# Editing a nanobody against a GYD domain-containing protein

A lone tryptophan, the only one in the target sequence, marks a largely hydrophobic site on this GYD domain-containing protein from Nisaea sp. The binder is a 125-residue nanobody. Every structure and binding outcome here is computed, and nothing has been measured.

Target: MGVYILRAKWGPEAFKGVLANPADRRGPVEKLMAANKLTLRDMFYSPDRRETVMICEGHYDDVTAYTMIGFATGAFQDTTIENLISTEAMTAAMVSAQKRASAYSAPNEDEIDRILLEE

Starting nanobody: DVQLVESGGGLVQPGGSLRLSCAASGRTSSIYESGWFRQAPGKAREFVVAISSFGITLDAVSLEGRFTISRDNAKNTVYLQINSLRPEDTAVYYCASSKRLWLPFGYHPSQMDYWGQGTLVTVSS

Computed backbone of the complex, before any changes:
Amino acid sequence: MGVYILRAKWGPEAFKGVLANPADRRGPVEKLMAANKLTLRDMFYSPDRRETVMICEGHYDDVTAYTMIGFATGAFQDTTIENLISTEAMTAAMVSAQKRASAYSAPNEDEIDRILLEE
Amino acid sequence: DVQLVESGGGLVQPGGSLRLSCAASGRTSSIYESGWFRQAPGKAREFVVAISSFGITLDAVSLEGRFTISRDNAKNTVYLQINSLRPEDTAVYYCASSKRLWLPFGYHPSQMDYWGQGTLVTVSS
């Protein structure tokens, strides 16, 4: 389970559709995401970027499938996915990193750094 | 490609109901959305209701939920149920479909790839 921000670019034909039929599209988008096992947390438009911005929860595989279907069906012209982490999860990661950094100072900091940077 | 044939139009009284059908044939597996538009005399063709291949629907807010779309996949047919008919509902009703999913951005006539010939609905006064 994760949280993702999706940005989907509008094409010129999408703009014609929203002008011709002004409607709140949150509901339909929420249902479309639910069909892909995703929960829509919130939805915004970025008119300056000509994007729909969606924040959703679910598994990364399902987010990936959602964007693939959107691209293949022509619903989205270009889409980006960004994985987000909660403040609680980030705090846990900070504590873990602090503990590991302390362990690296005991024997030889240069040698340990060299090993870790090589992956 | 895809051919669409509407049926079910006719003369009805105000307050009545009518069900229109749109039978699709040809390469229908390429269709992601199907819907209905209408054109009253002297007016532009306007969106009524659509359904995606995933079963998700959107209707025109101005029509106040009186128009319902449904689909029978076995028959490749979509239906438009029109309830509480009013004289202003008199129009030629067109079935349309698209090879793209327009649900987040629809619906404008230029977004549709295939059109039926239309069926006339007349609501008498």

Numbering runs sequentially along each chain, not by an antibody scheme. At the start, the binder's CDR3 lays F105 against that tryptophan, target W10, and L101 against target L32, T73 and A75. From CDR2, F54 and I56 together cover target P28, K31, L32 and I69.

## Trial 1: L103→W and P104→S

With L103→W and P104→S, the design scores below the start. Originally, binder L103 rests on target P28, while P104 grazes target R25, V29 and F76. The variant has no reliable modelled placement, so contacts cannot explain the decline.

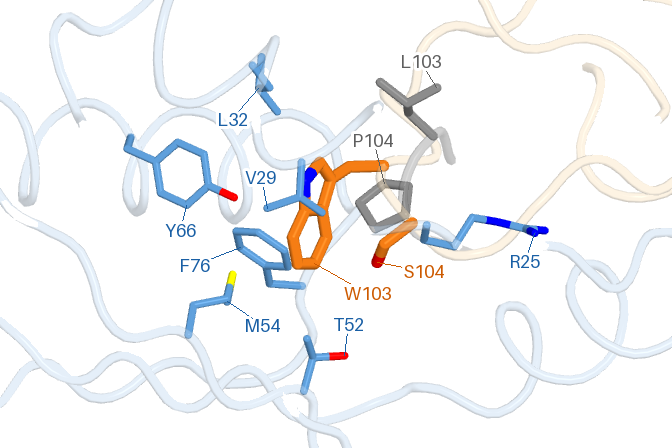
L103→W and P104→S near target R25, V29 and F76, with old side chains gray, new ones orange and target residues blue. In every panel, a dashed line is a polar contact in that particular model; some don't hold up in repeat predictions, and the text doesn't count them.

## Trial 2: G106→L

G106→L is predicted to be damaging. The glycine's backbone hydrogen-bonds to target R25, and the leucine variant cannot be positioned with confidence. A side chain here may crowd the loop or restrict its shape.

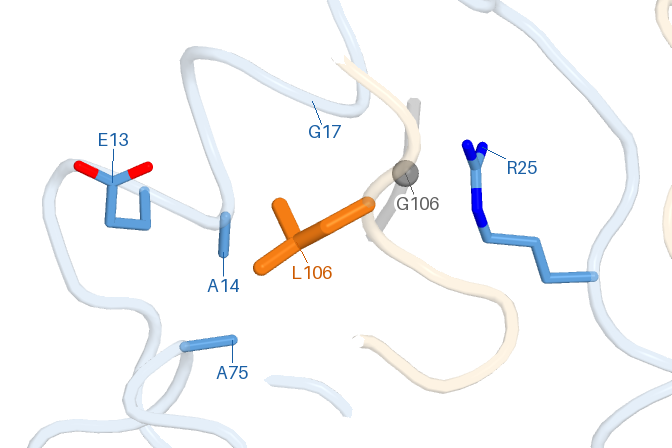
G106→L beside target A14, G17 and R25.

## Trial 3: Y32→E, R100→K and L101→G

Combining Y32→E, R100→K and L101→G gives a poorer predicted binder. All three original residues touch target T73, and R100 and L101 hydrogen-bond to the target backbone. The new arrangement is uncertain, but losing aromatic and aliphatic surface plausibly loosens this patch.

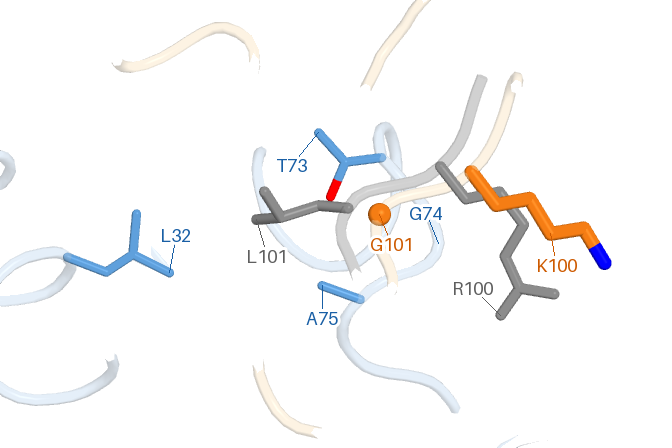
L101→G and R100→K near target L32, T73, G74 and A75.

## Trial 4: I56→F, W102→F and S110→G

For I56→F, W102→F and S110→G, the predicted effect is negative, and the start remains the current lead. There, binder I56 fits against target P28, K31 and L32, W102 lies on target E13, and S110 skims target K16. No dependable complex emerges to show which edit is responsible.

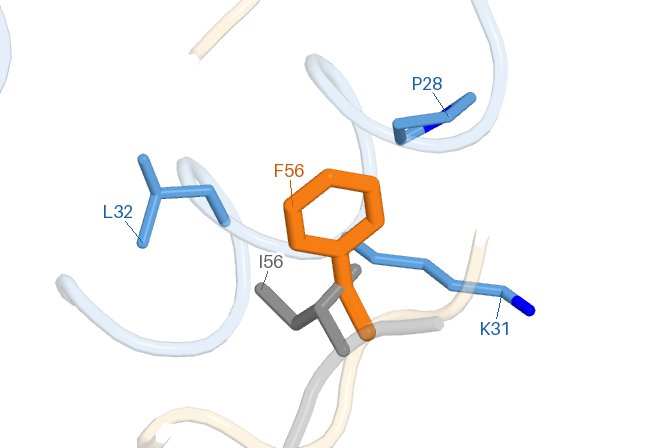
I56→F beside target P28, K31 and L32.

## Trial 5: P104→Y

P104→Y makes a far better predicted binder and becomes the current lead. Where proline made only glancing contact, tyrosine packs against target V29, L32, A75 and F76 and hydrogen-bonds to target Y66. The binder's L103 backbone gains a bond to target R25, although F105 loses its backbone bond to target V18 and R100 its packing on target G74. Filling a hydrophobic pocket with a ring probably outweighs those losses.

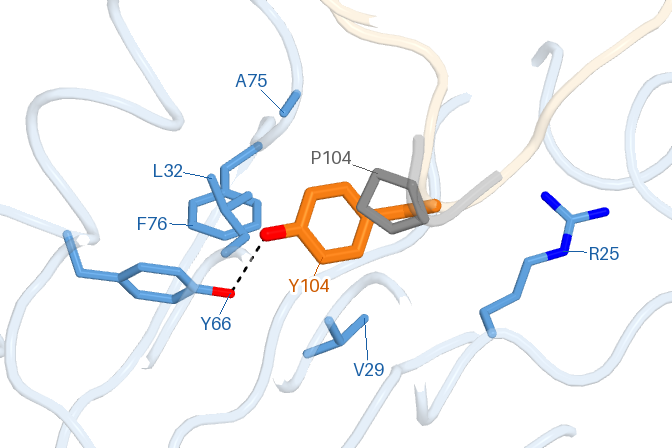
P104→Y among target V29, L32, Y66, A75 and F76.

## Trial 6: L103→V, F105→M and S110→D

The design carrying L103→V, F105→M and S110→D scores below the current lead. Valine keeps the contacts with target R25 and P28, methionine still meets target W10 and A14, and aspartate adds a salt bridge to target K16. These contacts do not account for the decline, though flexible methionine may fit less snugly than a ring.

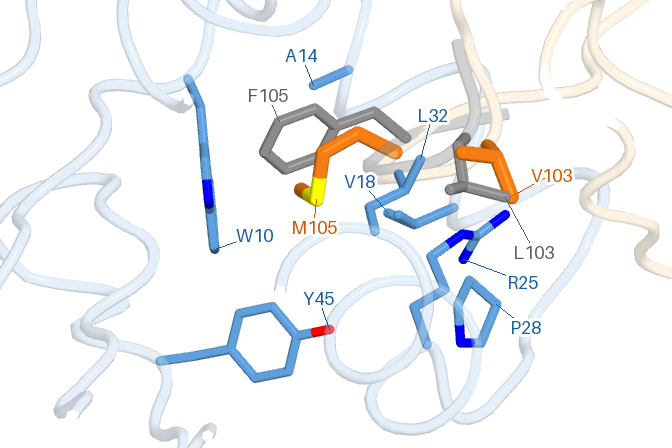
F105→M and L103→V near target W10, A14, R25 and P28.

## Trial 7: I56→F and F105→I

After I56→F and F105→I, the nanobody is far less likely to bind, by the model. The edits alter residues facing both the target's P28 helix and its W10 patch, and no convincing placement results. I56→F has now appeared in two setbacks, but never alone.

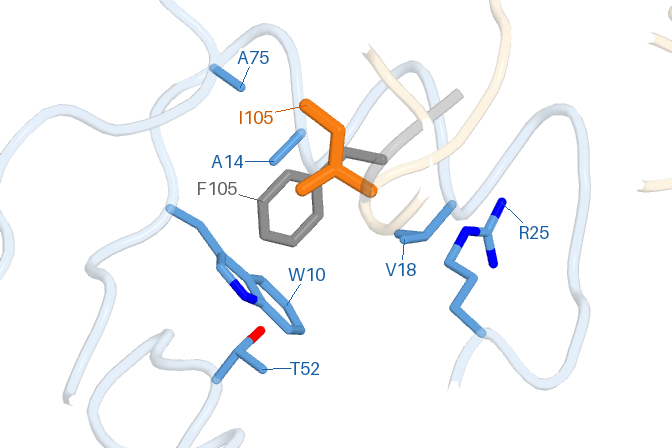
F105→I near target W10, A14 and V18.

## Trial 8: Y104→W, F105→E and Q111→T

Together, Y104→W, F105→E and Q111→T are predicted to be severely damaging. In the current lead, Y104 fills the pocket, F105 covers target W10 and A14, and Q111 bonds to the target E13 backbone. The new contacts are unresolved. Tryptophan may be too large, and burying glutamate against nonpolar surface is generally costly.

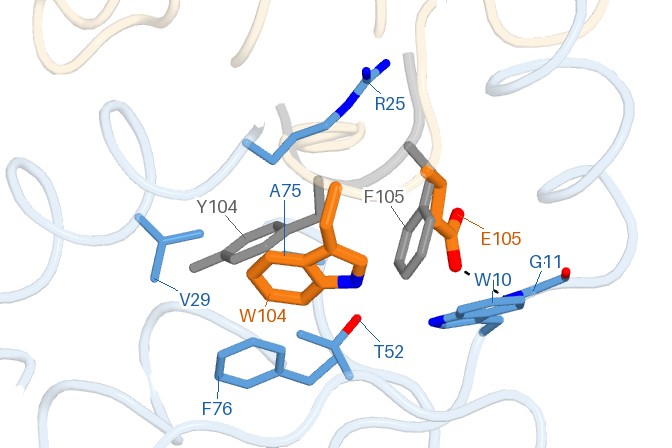
Y104→W and F105→E near target W10, V29 and F76.

## Trial 9: F105→T and G106→L

Pairing F105→T with G106→L has a strongly negative predicted effect. It removes the ring beside target W10 and the glycine bonded to target R25, leaving no trustworthy complex. G106→L was unfavorable alone, so threonine's share is unknown.

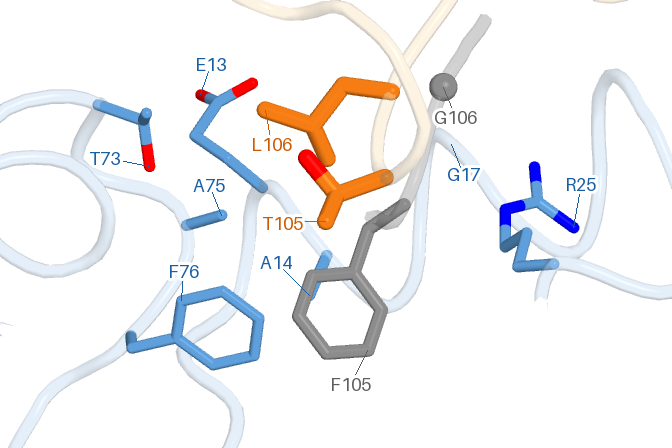
F105→T and G106→L near target A14, G17 and R25.

## Trial 10: Y32→R, L101→F and Y107→F

With Y32→R, L101→F and Y107→F, the design scores far below the current lead. Beforehand, binder Y32 and L101 sit against target T73, while Y107 only brushes target G17, A20 and N21. The model cannot settle the variant's position, so disruption around T73 is only a possible cause.

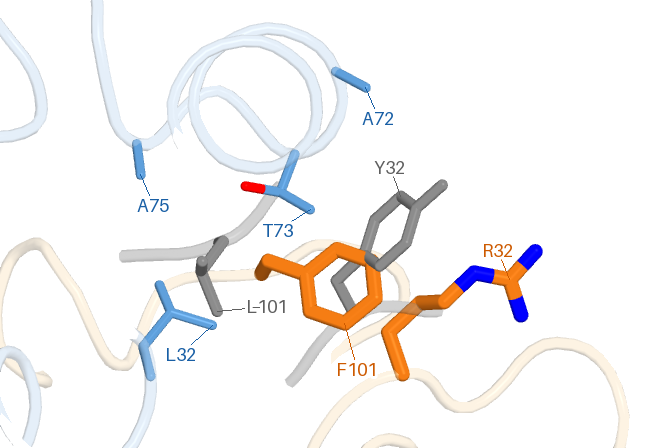
L101→F and Y32→R near target L32, A72, T73 and A75.

## Trial 11: L58→F

L58→F is predicted to be tolerated, scoring about level with the current lead, and is not carried forward. Leucine touches target R25, and phenylalanine also reaches target A23 and P28. Meanwhile, CDR3 trades some backbone hydrogen bonds for others. A wider footprint need not improve a prediction.

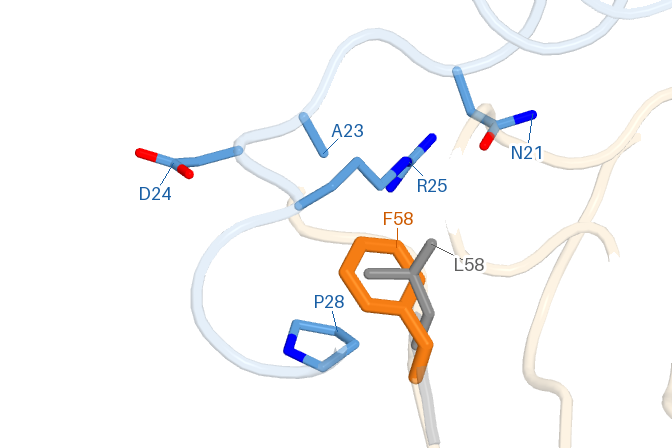
L58→F beside target A23, R25 and P28.

## Trial 12: L103→I and Y104→F

L103→I with Y104→F scores above the current lead and replaces it. Isoleucine preserves leucine's contacts. Phenylalanine gives up the hydrogen bond to target Y66 but keeps the pocket contacts and adds target P28. Elsewhere, binder R100 gains packing on target G74, and F105 on target V18. The ring at 104 thus appears to matter more than the hydroxyl, although neither edit is isolated.

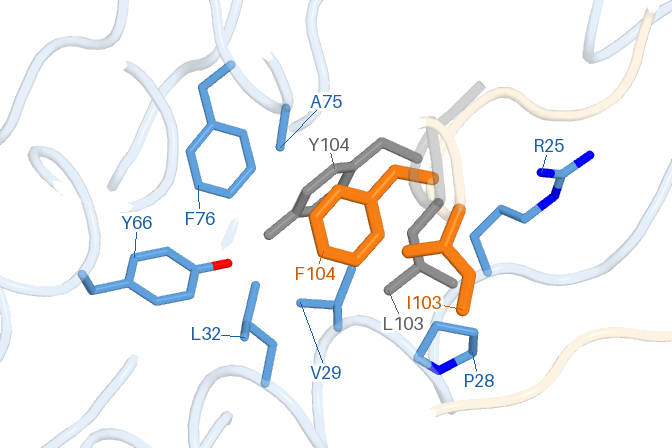
Y104→F and L103→I among target P28, V29, L32, Y66 and F76.

## Trial 13: L58→Q, I103→L and F105→Y

The predicted effect of L58→Q, I103→L and F105→Y is positive, and all three enter the current lead. Glutamine turns packing on target R25 into a hydrogen bond and touches target P28. Tyrosine stays against target W10 and A14 while bonding to the target A75 backbone, and its own backbone pairs with target V18. The restored L103 rests on target P28.

Binder R100 also gains a salt bridge to target E13. Binder positions 103 and 106 lose their backbone bonds, while Y107 gains one to target N21. Polar groups that find partners may explain the improvement, but no single edit can take the credit.

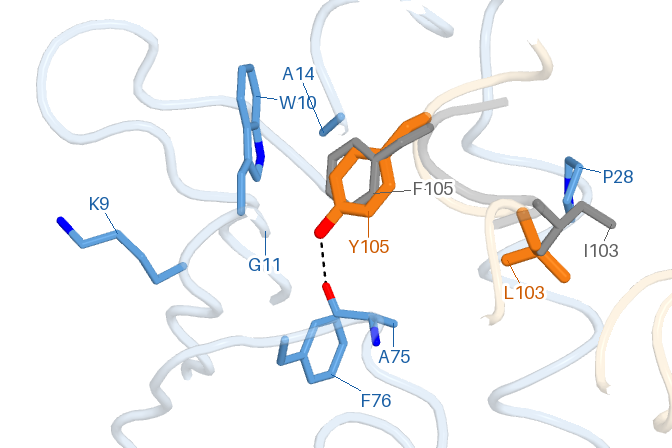
F105→Y and I103→L near target W10, A14, P28 and A75.

## Trial 14: Y107→S

Y107→S yields a poorer predicted binder. The backbone bond to target N21 survives, yet binder Q58 loses its contacts with target R25 and P28. New contacts from binder V61, L103 and F104 evidently do not compensate. The tyrosine may help indirectly, by supporting the loop's shape.

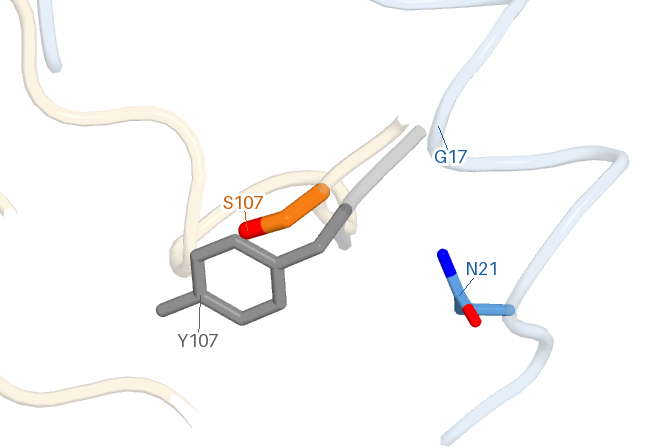
Y107→S beside target G17 and N21.

## Trial 15: Q58→Y

Q58→Y leaves the nanobody less likely to bind, by the model. Tyrosine retains the hydrogen bond to target R25 and the contact with P28, and adds packing on target A23 and R25. The contacts offer no clear reason for the loss.

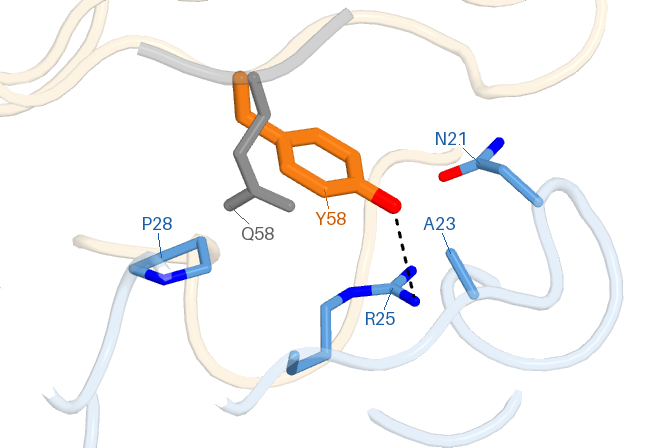
Q58→Y beside target A23, R25 and P28.

## Trial 16: Y32→E, F54→I and R100→L

Y32→E, F54→I and R100→L produce a far poorer predicted binder. Glutamate still touches target T73, but isoleucine keeps only target L32, losing I69 and T73. Leucine cannot reproduce arginine's salt bridge to target E13 or its bond to the target G74 backbone. Lost packing and lost polar pairing may both contribute.

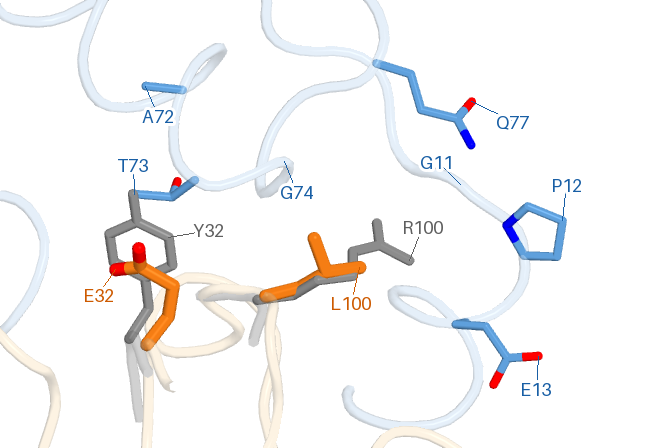
R100→L and Y32→E near target E13, T73 and G74.

## Trial 17: R100→Y and L103→Y

R100→Y with L103→Y is predicted to be highly damaging. The edits remove the charge facing target E13 and enlarge the residue on target P28. Either could matter, as the model finds no credible arrangement for this variant.

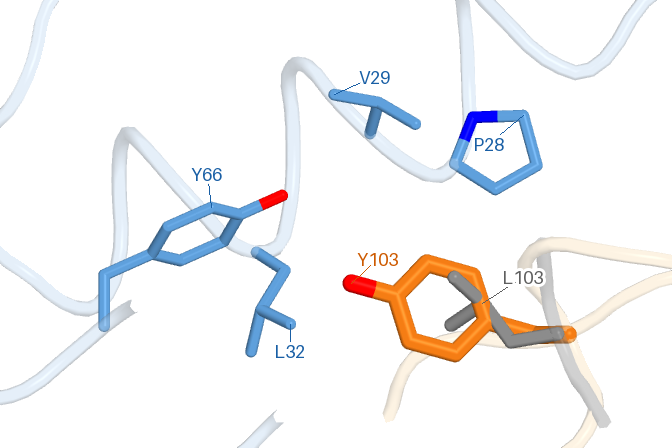
L103→Y near target P28, V29, L32 and Y66.

## The resulting design: L58→Q, P104→F and F105→Y

The best design comes from trial 13 and is a far better predicted binder than the start. Its modelled interface is moderately confident.

Final nanobody: DVQLVESGGGLVQPGGSLRLSCAASGRTSSIYESGWFRQAPGKAREFVVAISSFGITQDAVSLEGRFTISRDNAKNTVYLQINSLRPEDTAVYYCASSKRLWLFYGYHPSQMDYWGQGTLVTVSS

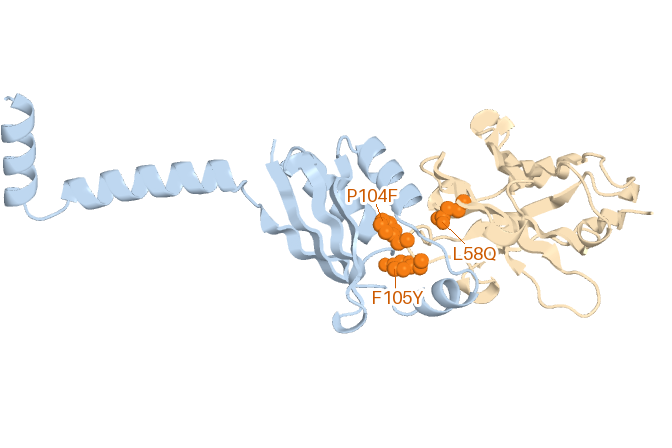
The whole final complex, with the target pale blue, the binder pale orange and the side chains from L58→Q, P104→F and F105→Y as orange spheres.

## What this target wants from a binder

Above all, the predictions favor phenylalanine or tyrosine at binder position 104, in the pocket formed by target V29, L32, A75 and F76. They also favor an aromatic ring at binder 105, against target W10 and A14, where tyrosine can add a hydrogen bond to the target backbone.

Around this core, the preferred binder keeps R100 opposite target E13, Y32 and L101 on target T73, and hydrophobic F54, I56 and L103 along the target helices. Glutamine suits binder 58 beside target R25, where aromatic rings bring no predicted gain.

Single edits argue against leucine at binder 106, serine at 107 and tyrosine at 58. Combined edits suggest, less firmly, avoiding nonaromatic residues at 105, large rings at 56 and 103, tryptophan at 104 and any replacement of R100.